# Editing a minibinder against MESH1

The target was guanosine-3',5'-bis(diphosphate) 3'-pyrophosphohydrolase MESH1, from Amniota.

Target sequence: APPPGEQPQRRLGGGDRDGNAEGLHLIEHLLCTRLCARHLSCLSLTTTRGGVARILTHEAGVTDIVVLQAALLHDTVEDTDTTLDEVELHFGAQVRRLVEEVTDDKTLPQLERKRLQVEQAPHSSPGAKLVKLADKLYNLRDLSRCTPEGWSEHRVQEYFEWAAQVVKGLQGTNRQLEEALKQLFKERGLTL

Starting binder sequence: SSEERFRRLFIFLLVTIILQLIKNEDNPEIRRKLMDIIERLKKADSVEEIRELQEETQEVMKQ

Computed backbone of the complex, before any changes:
């Protein structure tokens, strides 16, 4: 079934040229991660999460390393067997707190998870609001570029409508991200 | 081991972030400092050392 809009998209192949431009040190690092690659490939770290982090750095001007790490990890607990305690052990309490704020409770039905995102948005920490804005921007751009298999235009419009409700609660956080999102919503007849 | 796998993930994530910061950075001295941190991450063998390099990265970006 098509993803519910906040999930990573189906395509994972981005970043290969930009990630490998820096010579032998990068190659040696990639070899190290290749030797332990099983866990890393399960986390799917190279494209979707890289895209959210890229939006934060290149469009929003974010340089806070903790926020950027949370963006790279934001679906890890949802999508893998990685726990929040493991995130805290390895990345620290600040990263754990942000990841927890941006992670859905998968034990709840999808409709309830979407309702909670709307309800919780205005109460998110500033770092979590940044990650959530960039995640919505990434997903809406991806959805606009390529309609997922099996989705109708009605379902796409419903996703945009739900995302607008979430983003409304995130306003006042980052002008660049919010302007980009407003443009996407305007193209769909939506205002915040 | 599980600890070793997560240490390597930590390094990989931090290197990924640093490369994106480099691509957005115009100041060649800052770019050089960030490349040096990547080299040192390659040699890091404890989580504490990686966290120190993360904090150094944050300090470089405040300049």
């Amino acid at each position: 079934a098509p993803p519910p809009g906040e999930q990573p998209q189906r395509r994972l192949g981005g970043g290969d040229r930009d990630g490998n431009a820096e010579g032998l040190h990068l190659i040696e690092h990639l070899l190290c991660t290749r030797l332990c690659a099983r866990h890393l490939s399960c986390l799917s770290l190279t494209t979707t999460r890289g895209g959210v982090a890229r939006i934060l750095t290149h469009e929003a001007g974010v340089t806070d390393i903790v926020v950027l790490q949370a963006a790279l990890l934001h679906d890890t607990v949802e999508d893998t067997d990685t726990t929040l305690d493991e995130v805290e052990l390895h990345f620290g309490a600040q990263v754990r707190r942000l990841v927890e704020e941006v992670t859905d409770d998968k034990t709840l039905p999808q409709l309830e998870r979407k309702r909670l995102q709307v309800e919780q948005a205005p109460h998110s920490s500033p770092g979590a609001k940044l990650v959530k804005l960039a995640d919505k921007l990434y997903n809406l751009r991806d959805l606009s570029r390529c309609t997922p298999e099996g989705w109708s235009e009605h379902r796409v419009q419903e996703y945009f409508e739900w995302a607008a409700q979430v983003v409304k609660g995130l306003q006042g956080t980052n002008r660049q991200l919010e302007e980009a999102l407003k443009q996407l919503f305007k193209e769909r007849g939506l205002t915040l | 081991s599980s600890e070793e796998r997560f240490r390597r993930l930590f390094i990989f994530l931090l290197v990924t972030i640093i490369l994106q910061l480099i691509k957005n950075e115009d100041n060649p001295e800052i770019r050089r400092k960030l490349m040096d941190i990547i080299e040192r991450l390659k040699k890091a063998d404890s989580v504490e050392e990686i966290r120190e390099l993360q904090e150094e990265t944050q300090e470089v970006m405040k300049q």

Nothing here was measured experimentally: all structures and binding effects are computational predictions.

## Helix 1 and the target's His90 patch

With R8A, predicted binding held about steady against the starting design. The binder's Arg8, on helix 1, had only grazed the target's Leu35 and Cys36, and alanine still brushed Leu35. The pose shifted, and the binder's Arg51 gained a hydrogen bond to the backbone of the target's His90. The long side chain at position 8 appeared dispensable. The starting design remained the current lead.

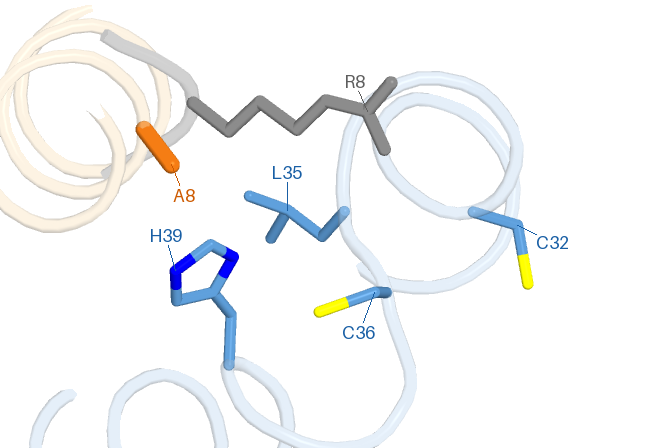
R8A beside the target's Cys32, Leu35, Cys36 and His39, with the old side chain gray, the new one orange and target residues blue. Throughout, dashed lines are the polar contacts of just the one model drawn; only those that persist from model to model count as bonds in the text.

The predicted effect of R5L with R51Y on binding was strongly negative. The binder's Arg5, on helix 1, had barely reached the target's His39, while its Arg51, on helix 3, had hydrogen-bonded to the backbone of the target's Leu89. This design could not be placed reliably on the target and was dropped. Arginine is a good donor to backbone carbonyls, so losing Arg51 may have mattered, but neither edit was tested alone.

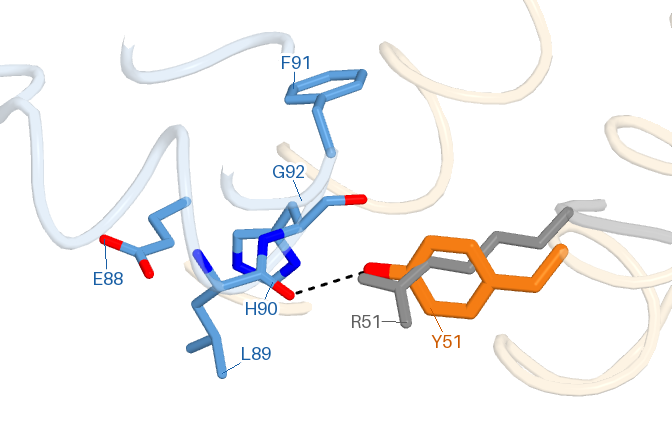
R51Y beside the target's stretch from Glu88 to Gly92.

When introduced into the current lead, E4D had essentially no effect on predicted binding. Neither glutamate nor the shorter aspartate made lasting contact with the target from this helix 1 position, and the charge was conserved. The binder's Phe12 picked up packing against the target's Leu31 and Ile27, without evident benefit. The edit was not kept.

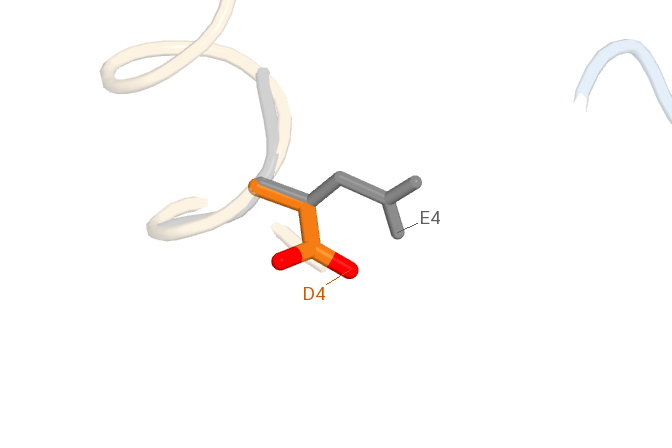
E4D, with the old binder laid onto the new pose and no target residue close enough to draw.

The V15Y design was predicted to associate with the target less readily than the current lead, and was set aside. Neither valine nor tyrosine held a steady target contact from this site on helix 1. However, the pose moved, and the binder's Gln58 lost its hydrogen bond to the backbone of the target's Thr63. The bulky ring may have disturbed the binder's seating indirectly.

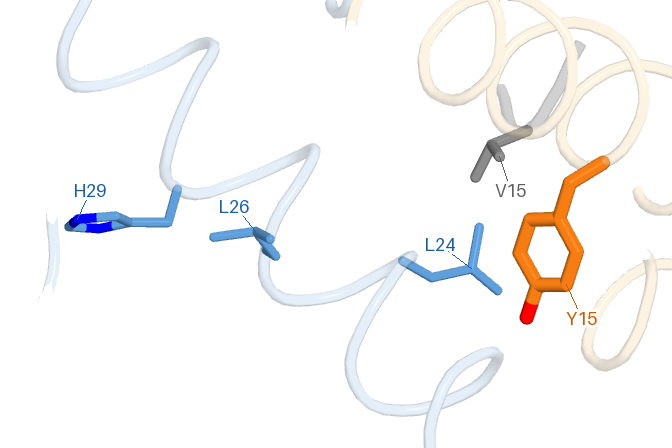
V15Y with the target's Leu24, Leu26 and His29.

Making F6M raised predicted binding. The binder's Phe6, on helix 1, had rested against the target's Thr82, Glu86 and His90, and methionine kept those partners. New hydrogen bonds joined the binder's Ser2 to the target's Glu86, and the binder's Arg51 to the backbone of the target's His90. A flexible thioether may have fitted this fairly polar patch better than a rigid ring, letting nearby groups settle. This design became the current lead, and Met6 was carried forward.

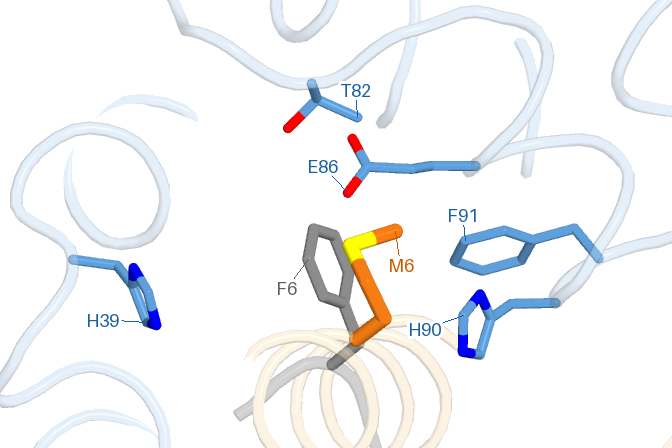
F6M among the target's His39, Thr82, Glu86, His90 and Phe91.

## Helix 3 and the binder's Phe12 contact

For the Q58F design, predicted binding strength shrank sharply. In the current lead, Gln58 on helix 3 both lay against the target's Ile65 and hydrogen-bonded to its backbone. Phenylalanine kept the packing but could not make the bond, and the binder's Arg51 also lost its bond to the target's His90 backbone. The site seemed to need a polar partner for the target's main chain, so Gln58 stayed.

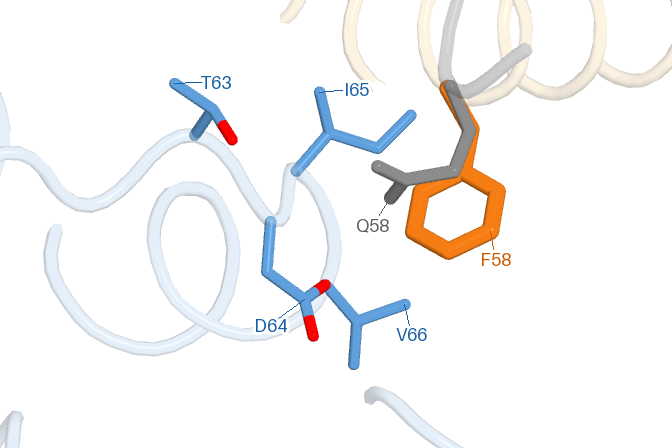
Q58F beside the target's Thr63, Asp64, Ile65 and Val66.

With F12R, modelled binding weakened. The binder's Phe12, on helix 1, had nestled against the target's Leu31, Leu35, Cys36 and Thr46, whereas arginine found no stable partner. In the shifted pose, the binder's Met6 reached the target's Phe91 and the binder's Gln58 engaged the target's Asp64, but the bond from the binder's Arg51 to the target's His90 disappeared. A charged group probably suited the largely nonpolar patch poorly. Phe12 was retained.

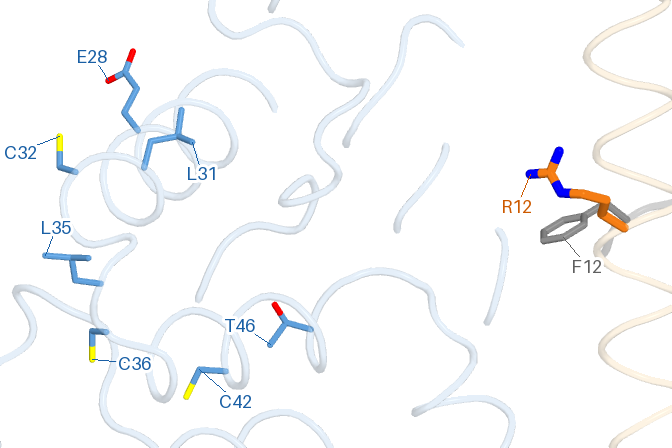
F12R with target residues including Leu31, Leu35, Cys36 and Thr46.

The computed effect of M61Q on binding was strongly negative, and the edit was discarded. Methionine and glutamine, near the end of helix 3, both leaned on the target's Thr63, so the contacts did not explain the loss. One possibility was the cost of partly burying a polar amide without a hydrogen bond in return.

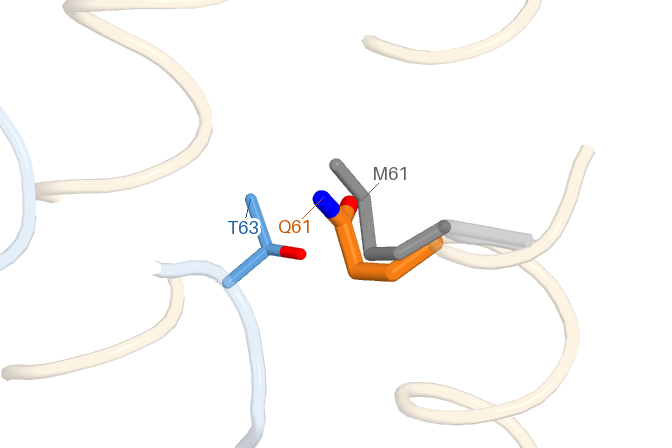
M61Q next to the target's Thr63.

When introduced into the current lead, Q54F severely impaired predicted binding. The binder's Gln54, on helix 3, had packed against the target's Ile65 and hydrogen-bonded to its Gln69. With phenylalanine, no dependable pose emerged. The ring could not replace the amide's hydrogen bond and may also have been too wide for the space. The current lead was unchanged.

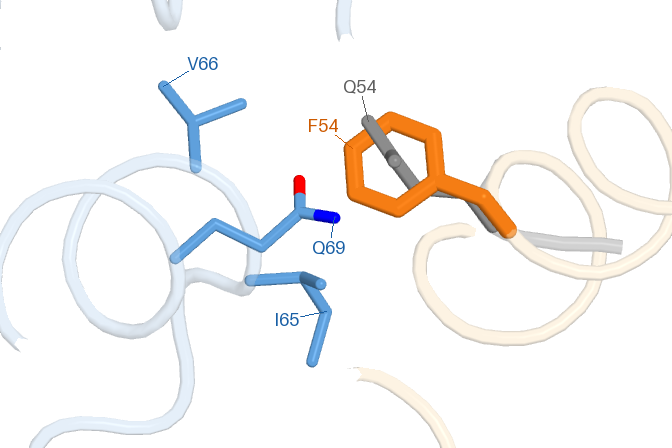
Q54F with the target's Ile65, Val66 and Gln69.

## The flanks of helix 1 and the target's Ile65

The design combining R5H and I11M, both on helix 1, was predicted to associate far less readily than the current lead. The binder's Arg5 had lain against the target's His39, and histidine kept that contact while adding a hydrogen bond. The binder's Ile11 had lacked a steady partner, whereas methionine reached the target's Leu35. These added contacts did not account for the decline, and the two edits' effects could not be separated. Neither was kept.

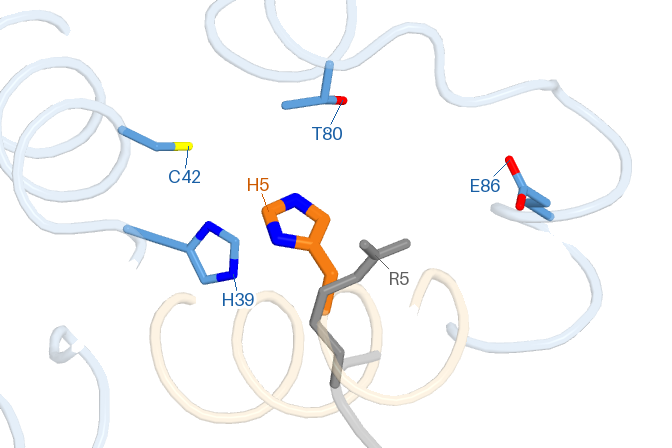
R5H near the target's His39, Cys42, Thr80 and Glu86.

Making S2H left predicted binding about where it was. At the start of helix 1, histidine preserved serine's hydrogen bond to the target's Glu86 and added packing against it. The pose shifted: the binder's Gln54 moved its packing from the target's Ile65 to Gln69, the binder's Gln58 bonded to the target's Asp64, and the binder's Arg51 released the target's His90 backbone. Gains and losses may have cancelled. Ser2 stayed.

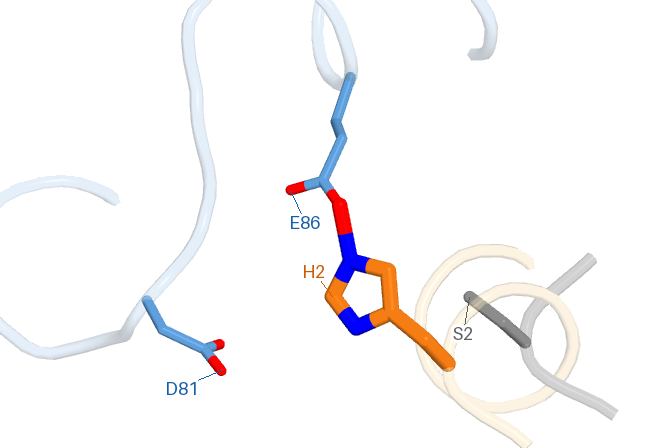
S2H beside the target's Asp81 and Glu86.

For the L19V design, computed binding strength persisted at about the same level. The binder's Leu19, on helix 1, had touched the target's Leu24 and Ile27, while the shorter valine reached only Leu24. The Ile27 contact therefore seemed to contribute little. The current lead kept its leucine.

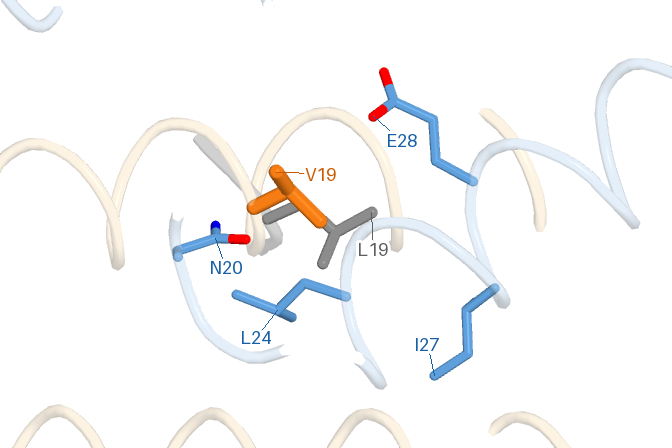
L19V with the target's Asn20, Leu24, Ile27 and Glu28.

With T57Y, predicted binding weakened greatly. The binder's Thr57, on helix 3, had sat against the target's Ile65. Tyrosine did too, adding a hydrogen bond to the target's Thr63 backbone, and the binder's Leu14, Ile17 and Leu21 gained packing. However, the binder's Phe10 left the target's His90, and the binder's Asn24 and Gln58 lost their bonds to the backbone of the target's Thr57 and Ile65, respectively. Accommodating the large ring apparently cost more than it returned, and the edit was dropped.

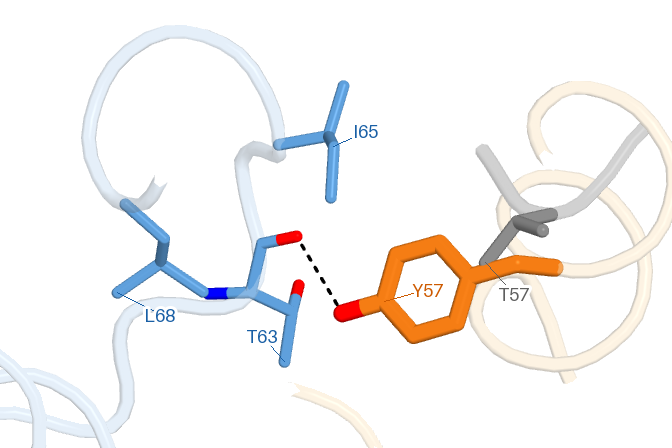
T57Y beside the target's Thr63, Ile65 and Leu68.

The modelled effect of I11Y with L14E on binding was strongly negative. On helix 1, the binder's Ile11 had made no lasting target contact, and its Leu14 had only skimmed the target's Ile65 and Gln69. The new design had no trustworthy pose. A charge at position 14 might have upset the binder's own helix packing, although the tyrosine could also have been responsible. Both edits were discarded.

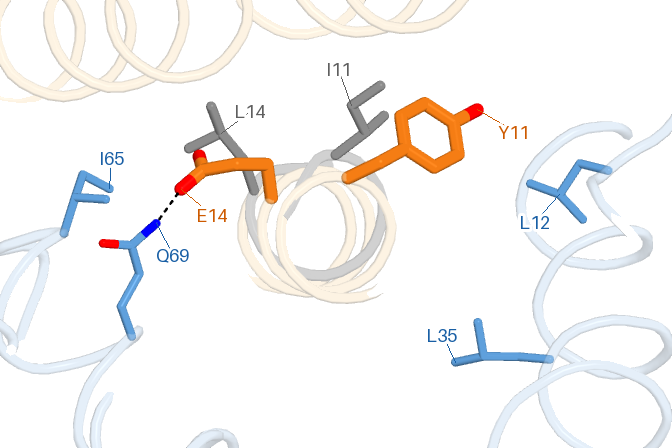
L14E and I11Y with the target's Leu12, Leu35, Ile65 and Gln69.

## The target's Arg54 and Leu72 surfaces

When introduced into the current lead, Q20L greatly improved predicted binding. The binder's Gln20, on helix 1, had packed only against the target's Arg54. Leucine spread across the target's Ala53, Arg54, Thr57 and His58. Even polar residues offer nonpolar surface, such as arginine's methylenes and threonine's methyl group, and leucine probably covered it better than an amide could. This design, carrying F6M and Q20L, became the current lead.

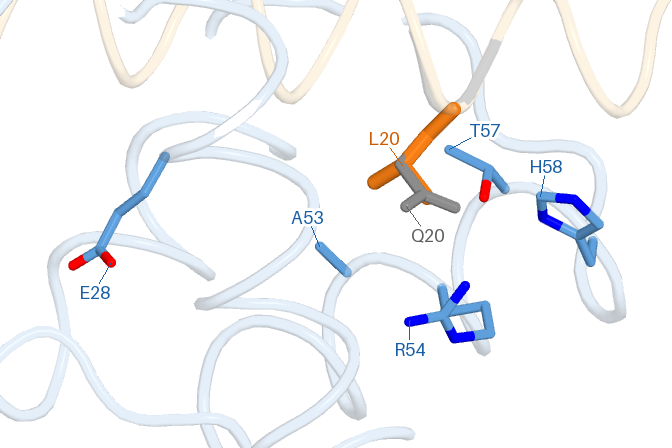
Q20L among the target's Glu28, Ala53, Arg54, Thr57 and His58.

The I17W design was expected to associate far less readily than the current lead. The binder's Ile17, on helix 1, had fitted among the target's Ile65, Leu68, Gln69 and Leu72. With tryptophan, the binder could not be positioned with confidence. Both residues are hydrophobic, so size or shape was the likelier problem. Ile17 was retained.

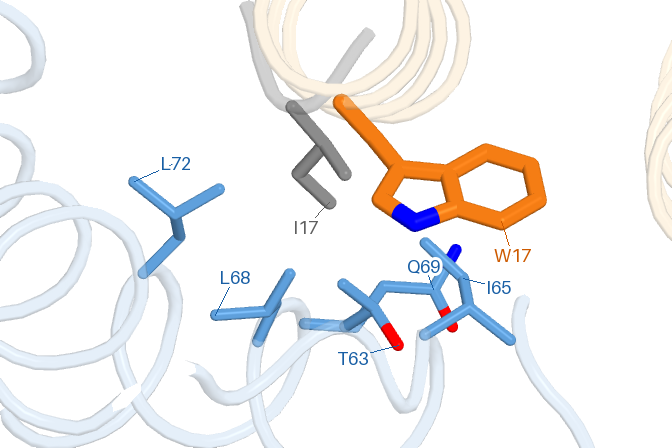
I17W with the target's Thr63, Ile65, Leu68, Gln69 and Leu72.

Making L13V and K23E together, both on helix 1, raised predicted binding. The binder's Val13 kept leucine's contacts with the target's Leu72, Leu73 and Phe91 and added Gln69. The binder's Lys23 had scarcely met the target's His58, whereas glutamate packed against it and formed a salt bridge with the target's Arg54. The pose shifted, bringing the binder's Leu19 onto the target's Leu40. Charge pairing and a closer fit of valine were both plausible contributors, but neither edit was isolated. Both were carried forward.

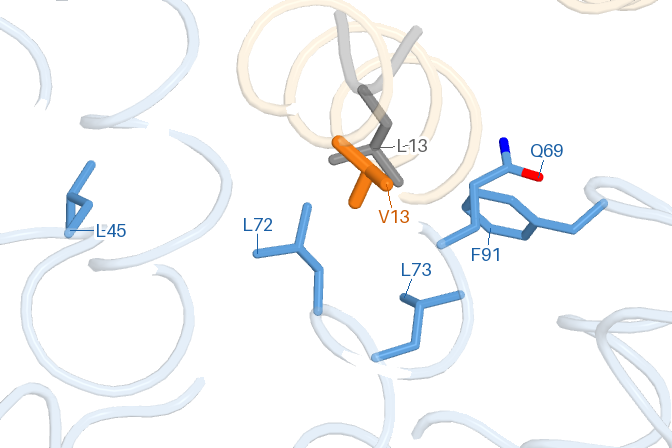
L13V among the target's Leu45, Gln69, Leu72, Leu73 and Phe91.

## The whole interface

The best design overall carried F6M, L13V, Q20L and K23E. It was predicted to bind far better than the starting design, and its interface was modelled with confidence.

Final binder sequence: SSEERMRRLFIFVLVTIILLLIENEDNPEIRRKLMDIIERLKKADSVEEIRELQEETQEVMKQ

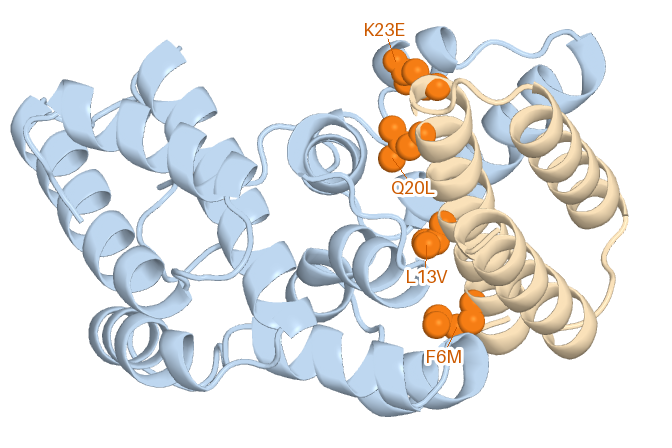
The whole final complex, with the target pale blue, the binder pale orange and side chains that differ from the start shown as orange spheres.

The predictions favored a hydrophobic face on helix 1, with side chains sized to their sites. On the binder, that meant flexible Met6 against the target's Thr82, Glu86 and His90, compact aliphatic Val13 and Ile17 around the target's Leu72, and Leu20 across the target's Ala53, Arg54 and His58. Binder position 12 preferred phenylalanine to arginine, although its partners varied between poses. The binder's Phe10, never edited, covered the target's His90 and Phe91, and methionine was favored over glutamine at binder position 61, beside the target's Thr63.

Around this face, the predictions favored polar side chains with specific partners, particularly the binder's Gln54 for the target's Gln69 and its Gln58 for the target's Ile65 backbone. An acidic binder residue 23 facing the target's Arg54, and a binder Arg51 reaching the target's Leu89 and His90 backbone, were supported only by paired edits. The changes to avoid, by these predictions, were bulky aromatics at binder positions 15, 17, 54, 57 and 58, positive charge at position 12, and new contacts gained at the expense of existing hydrogen bonds to the target's backbone.